Student: What is the target, and where does the binder sit?

Tutor: It is a C40 family peptidase from an unclassified Streptomyces, possibly a single domain of it. The site is a patch of loops.

Student: I have the sequences of the target and a 66-residue minibinder.

Target: MPTAADEAVRRVGSPSATKAHKALVFARAQIGKPYVWGASGPGSYDCSGLTQAAWKAAGVALPRSTRDQSGAGTTVPLTEALPGDLVFFHDPCDPLGEVGHVGVYAGHGMMIHAPEPGAYVREDPVHHDGAPAVHHVVRPA

Starting binder: PIRINVQALFSPAQRAEFERFLRRQGVRPEVVRDPETGDIIFQMSREDFERNRREIEREKRRLESR

Folding the sequences together gives this model.
Amino acid sequence: MPTAADEAVRRVGSPSATKAHKALVFARAQIGKPYVWGASGPGSYDCSGLTQAAWKAAGVALPRSTRDQSGAGTTVPLTEALPGDLVFFHDPCDPLGEVGHVGVYAGHGMMIHAPEPGAYVREDPVHHDGAPAVHHVVRPA
Amino acid sequence: PIRINVQALFSPAQRAEFERFLRRQGVRPEVVRDPETGDIIFQMSREDFERNRREIEREKRRLESR
Repeated sequence: MPTAADEAVRRVGSPSATKAHKALVFARAQIGKPYVWGASGPGSYDCSGLTQAAWKAAGVALPRSTRDQSGAGTTVPLTEALPGDLVFFHDPCDPLGEVGHVGVYAGHGMMIHAPEPGAYVREDPVHHDGAPAVHHVVRPA
Repeated sequence: PIRINVQALFSPAQRAEFERFLRRQGVRPEVVRDPETGDIIFQMSREDFERNRREIEREKRRLESR
């Protein structure tokens, strides 16, 4: 089984790993900025605006909407998620079972996201009491 | 306060429709500009937003699906 150090070395040596690192660094730098529906930076974000801005900083153009982002890369199992991957969540109020939220995976079961109106960009566990279920994970590059 | 970037979310026609919808819900949003981008922002109290959250989220999805 590769160790975390082995994975980090492998990822630093590839264009995809460098981009994922840049996206995550960008997302962390946004912690504390307010959630604003429709915003994609620089002073405020909604959930998909943050992920779009983070990957744009890495040179990767994502679609604006959460729904379109949910198909904008390679689907990977949550158990294989790597820092920088996009974690999508079910919308509990959507009768069609579509995605309702997205965050940037930060490793160790954590993500950076713009959670909801009235909140701020922050780091949260991917799984916590009251959270929507994870729908799937996408690797943009 | 709760802020919605209606310039980024909507065409001008959709923004006008969304504003009319909010008035029907009894919400009179303040119109402000994002100081960094100049974008048109609708701003409302947390109370107005939370009282109408479900309806506002549904209307946003409806307008976006067109």

How do they meet?

Tutor: The binder's first strand runs along target V36, W37 and G38, while its second helix lies against W37 and P117 and forms salt bridges with target D91 and E116. None of these binders has been made or assayed, so every structure and outcome is a prediction.

Student: Each mutant is compared with the parent, the best design so far. What does K60A do in the binder's second helix?

Tutor: It is far superior by the score and becomes the parent. Both lysine and alanine rest against target W37, so the contacts alone don't explain the gain. A methyl group may fit beside the ring more easily than a long, charged chain.

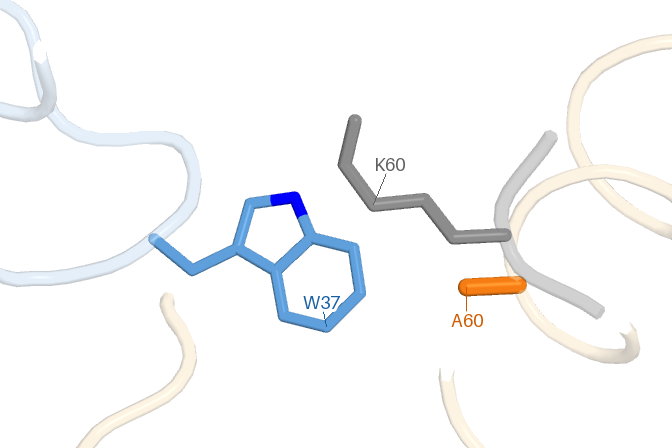
K60A beside target W37, with the old side chain gray, the new one orange and the target blue. In every panel, a dashed line is a polar contact in that particular model; only those that persist from model to model count as bonds in the text.

Student: And I56L, in the same helix?

Tutor: The score is about level, so the parent stays. Leucine only grazes target W37, where isoleucine packs, and binder R46 loses its hydrogen bond to the target G118 backbone. Neither contact seems decisive here.

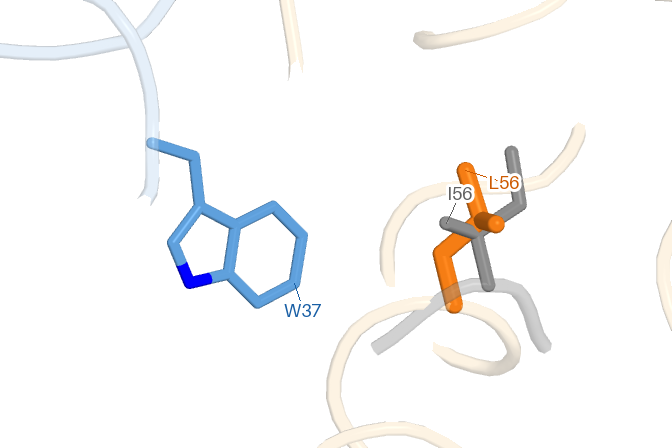
I56L with target W37.

Student: What about reversing a loop charge with E36K?

Tutor: That is inferior by the score. Glutamate lies against target P42 and hydrogen-bonds to the G43 backbone, whereas lysine finds no stable contact. A carboxylate can accept a hydrogen bond from a backbone NH, which lysine cannot.

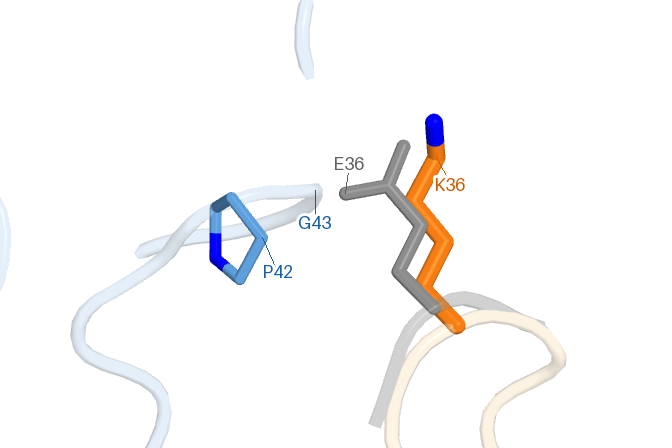
E36K with target P42 and G43.

Student: How does R3V fare in the first strand?

Tutor: By the score it is far inferior. Valine still touches target V36, but the backbone hydrogen bond to W37 disappears, despite new contacts from binder A8 to target G38 and binder R46 to target G118. The replacement probably shifts the strand out of its pairing.

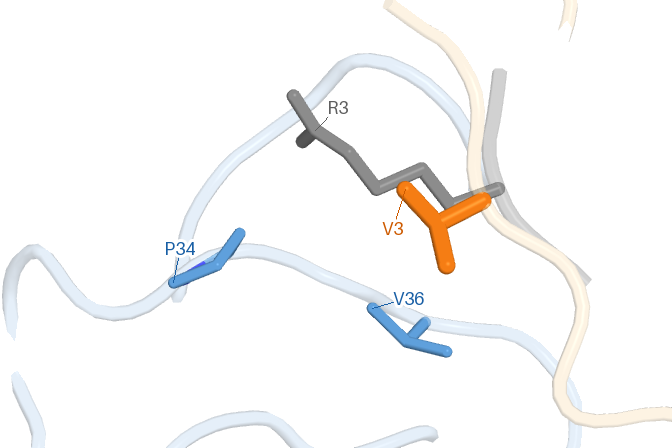
R3V with target P34 and V36.

Student: Next door, what does I2L give?

Tutor: A far inferior mutant by the score. Either side chain meets target P117, but binder F49 loses hold of that proline, and binder R46 moves its hydrogen bond from target G118 to P117. Isoleucine's shape may help organize this corner.

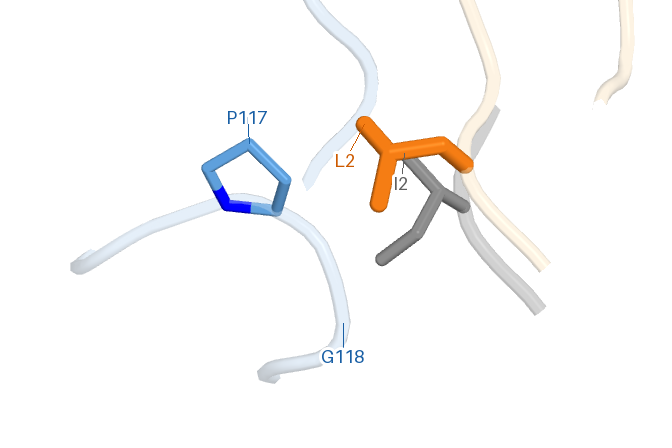
I2L with target P117 and G118.

Student: What happens with A8V, in the loop after that strand?

Tutor: It comes out far inferior by the score. Alanine brushes target G38, and valine brushes both G38 and R64. Such faint contacts leave the drop unexplained, though a branched side chain might strain the loop.

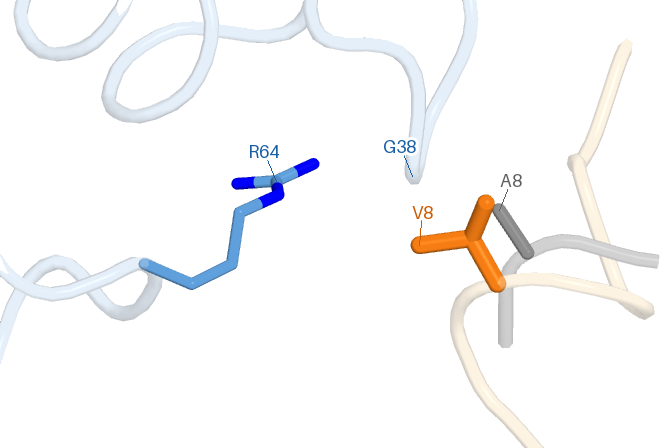
A8V with target G38 and R64.

Student: And its neighbor, L9E?

Tutor: Far inferior by the score. Leucine nestles against target W37 and G38, while the mutant cannot be placed reliably on the target. A charge is probably costly in this nonpolar contact.

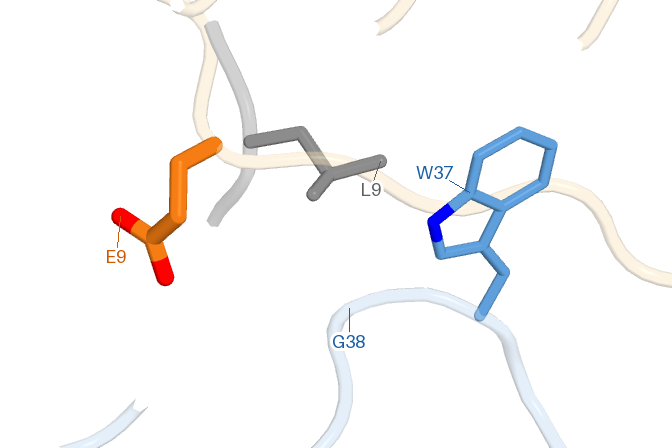
L9E, overlaid on the parent's pose, with target W37 and G38.

Student: Back in the strand, what does I4W do?

Tutor: The mutant is inferior by the score. Like isoleucine, tryptophan packs against target W37, but binder A60 loses contact with it. The double ring may crowd the space between strand and helix.

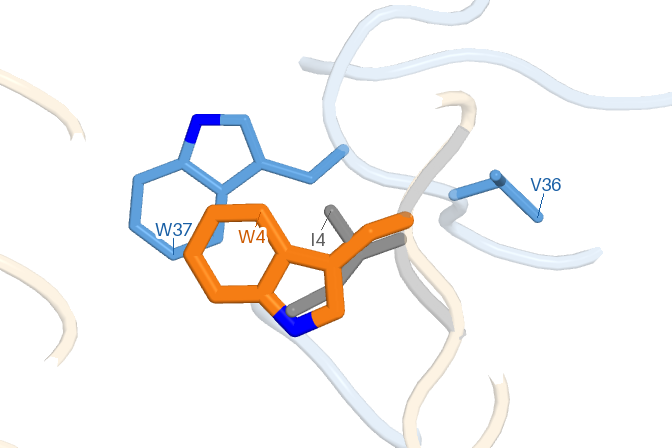
I4W with target V36 and W37.

Student: And I4Y?

Tutor: This one is far superior by the score, and the parent now carries K60A and I4Y. Tyrosine keeps the contact with target W37. Binder F10 and E64 also reach W37, binder E57 leaves it, and binder L9 meets target R64. A single ring seems to fill the space better than isoleucine or tryptophan, letting its neighbors settle around W37.

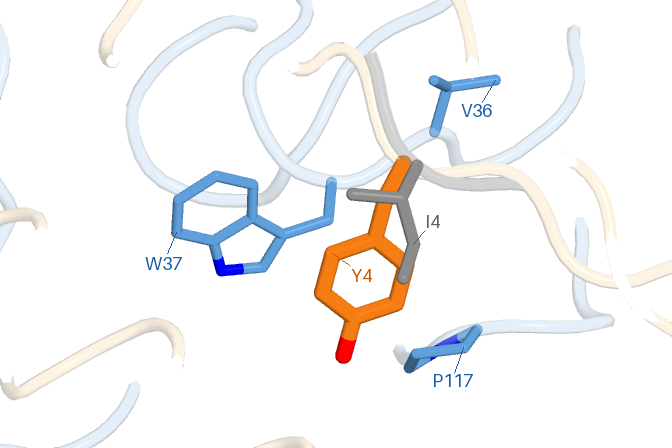
I4Y with target V36, W37 and P117.

Student: What about E57R, in the second helix?

Tutor: The score is essentially unchanged, and the replacement is not kept. Glutamate only skims target P117, while arginine forms a salt bridge with target D91. Binder R61 already pairs with D91, so another partner may add little.

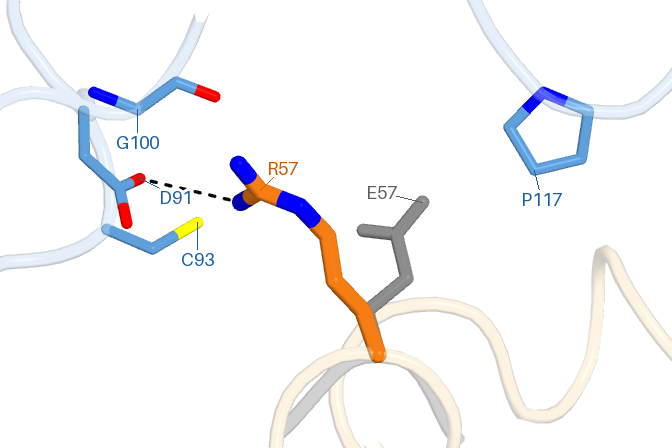
E57R with target D91, C93, G100 and P117.

Student: How does N5L do in the strand?

Tutor: It is far inferior by the score. Asparagine lies against target G38 and makes a backbone hydrogen bond with W37, but leucine leaves the binding pose uncertain. Leucine has the same backbone groups, so the side chain's shape or polarity presumably matters.

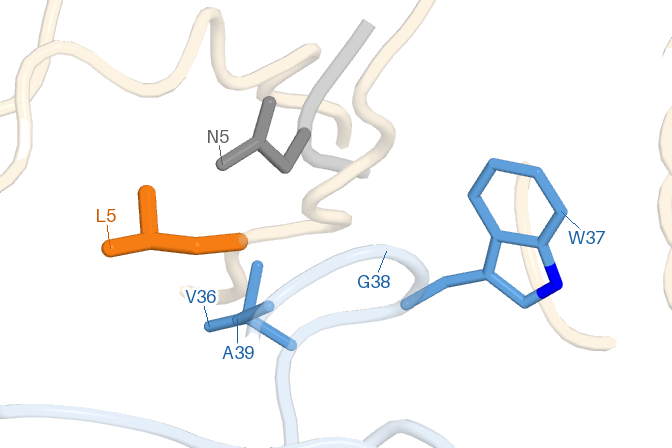
N5L, overlaid on the parent's pose, with target V36, W37, G38 and A39.

Student: What if A60K restores the lysine, with Y4 present?

Tutor: The result is far inferior by the score. Both residues again touch target W37, so the preference for alanine holds with either isoleucine or tyrosine at binder position 4.

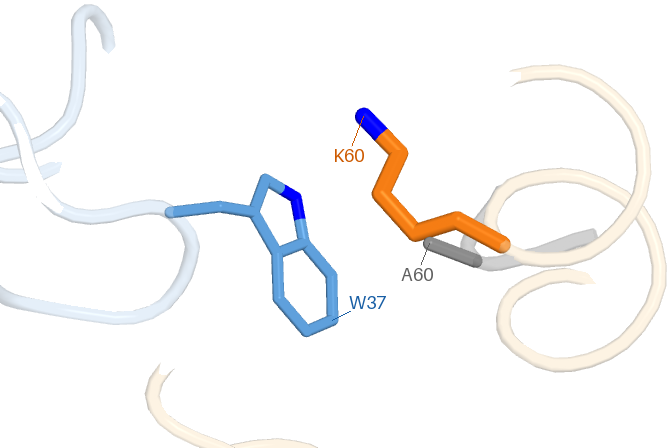
A60K with target W37.

Student: And N5Y?

Tutor: By the score, far inferior. No dependable pose emerges to compare with asparagine's contacts at target W37 and G38. Together with leucine, this suggests that the position needs a compact, polar side chain.

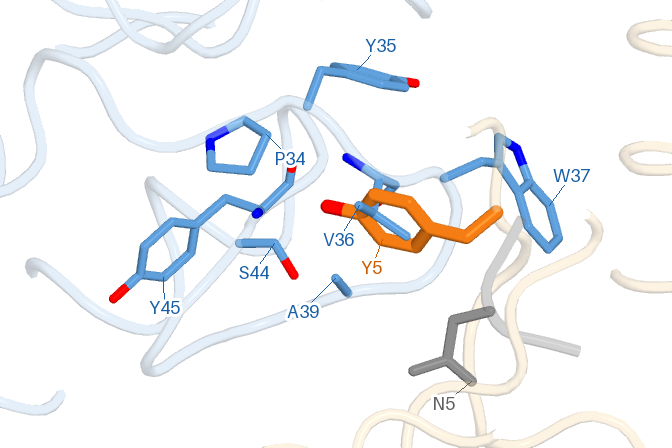
N5Y, overlaid on the parent's pose, with target P34, Y35, V36, W37, A39, S44 and Y45.

Student: What does F49M do in the second helix?

Tutor: It proves far inferior by the score. Phenylalanine packs against target P117, while methionine makes no lasting contact. Aromatic faces stack well on proline, and a flexible chain is probably a poor substitute.

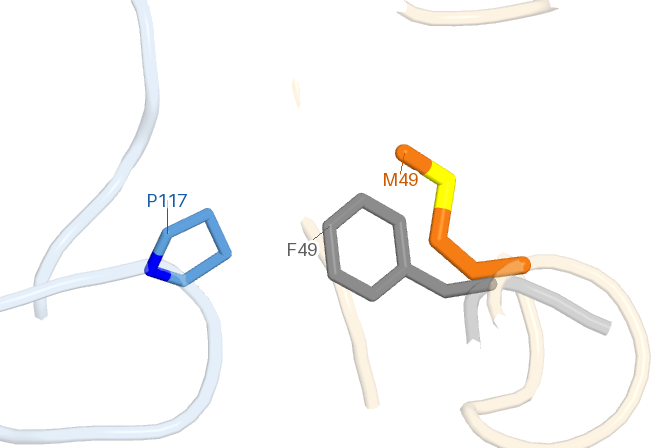
F49M with target P117.

Student: How about trimming the loop glutamate with E36A?

Tutor: That mutant is far inferior by the score. Alanine still touches target P42 but loses the hydrogen bond to G43. Binder E57 and R61 move onto target W37 as F10 and A60 leave it, and binder L9 loses target R64. Lysine also lacks the G43 bond, which suggests that it helps anchor the binder.

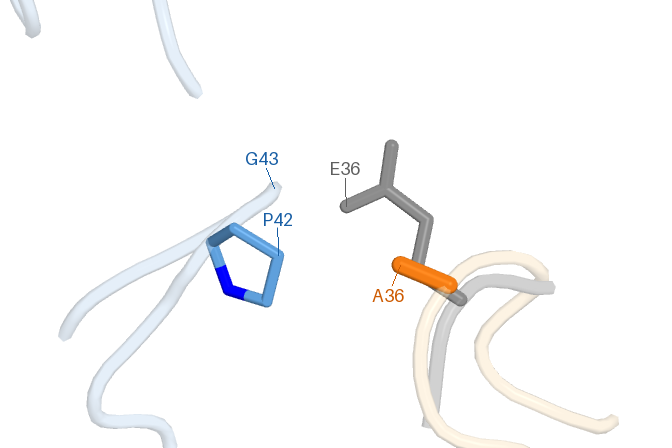
E36A with target P42 and G43.

Student: And E57M?

Tutor: It is far inferior by the score. Methionine trades a faint touch on target P117 for packing on W37, but binder L9, F10 and E36 lose their contacts with target R64, W37 and P42, respectively. Since arginine is tolerated, the trouble may be a nonpolar chain intruding around W37.

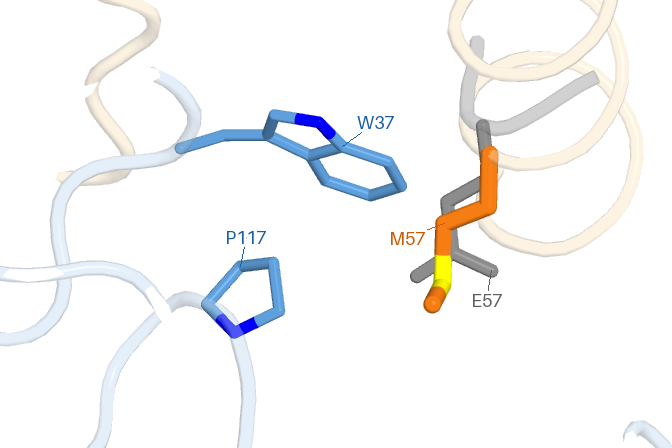
E57M with target W37 and P117.

Student: Which design is best overall?

Tutor: The one with I4Y and K60A. It is far superior to the start by the score, and its interface is predicted with confidence.

Final binder: PIRYNVQALFSPAQRAEFERFLRRQGVRPEVVRDPETGDIIFQMSREDFERNRREIEREARRLESR

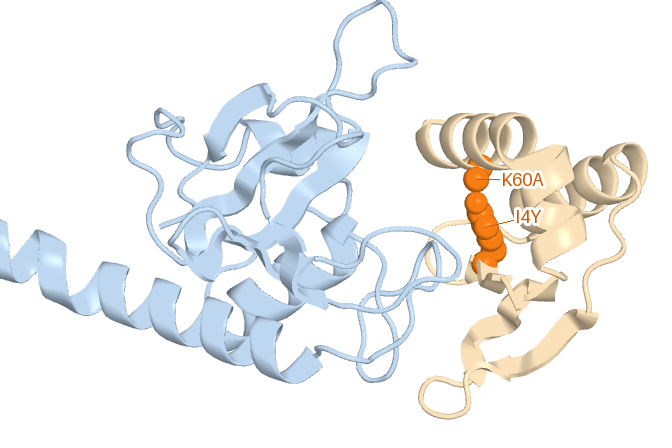
The final complex, with the target pale blue, the binder pale orange and the side chains that differ from the start as orange spheres.

Student: What does this target want from a binder?

Tutor: The predictions favor a close fit around target W37, with tyrosine at binder position 4, a small alanine at 60 and nonpolar leucine at 9, supported by binder F10 and E64. They favor keeping binder R3 and N5, whose backbones pair with W37, and the branched I2 and aromatic F49 against target P117. Binder E36 supplies a hydrogen bond to target G43. Binder R53 and R61 pair with target E116 and D91, though no mutant probes their value.

The predictions disfavor charge at binder position 9, extra bulk at 5, 8 or 60, tryptophan at 4 and methionine at 49 or 57. Even the conservative I2L is costly, and a new contact need not improve predicted binding, especially if it disturbs existing ones.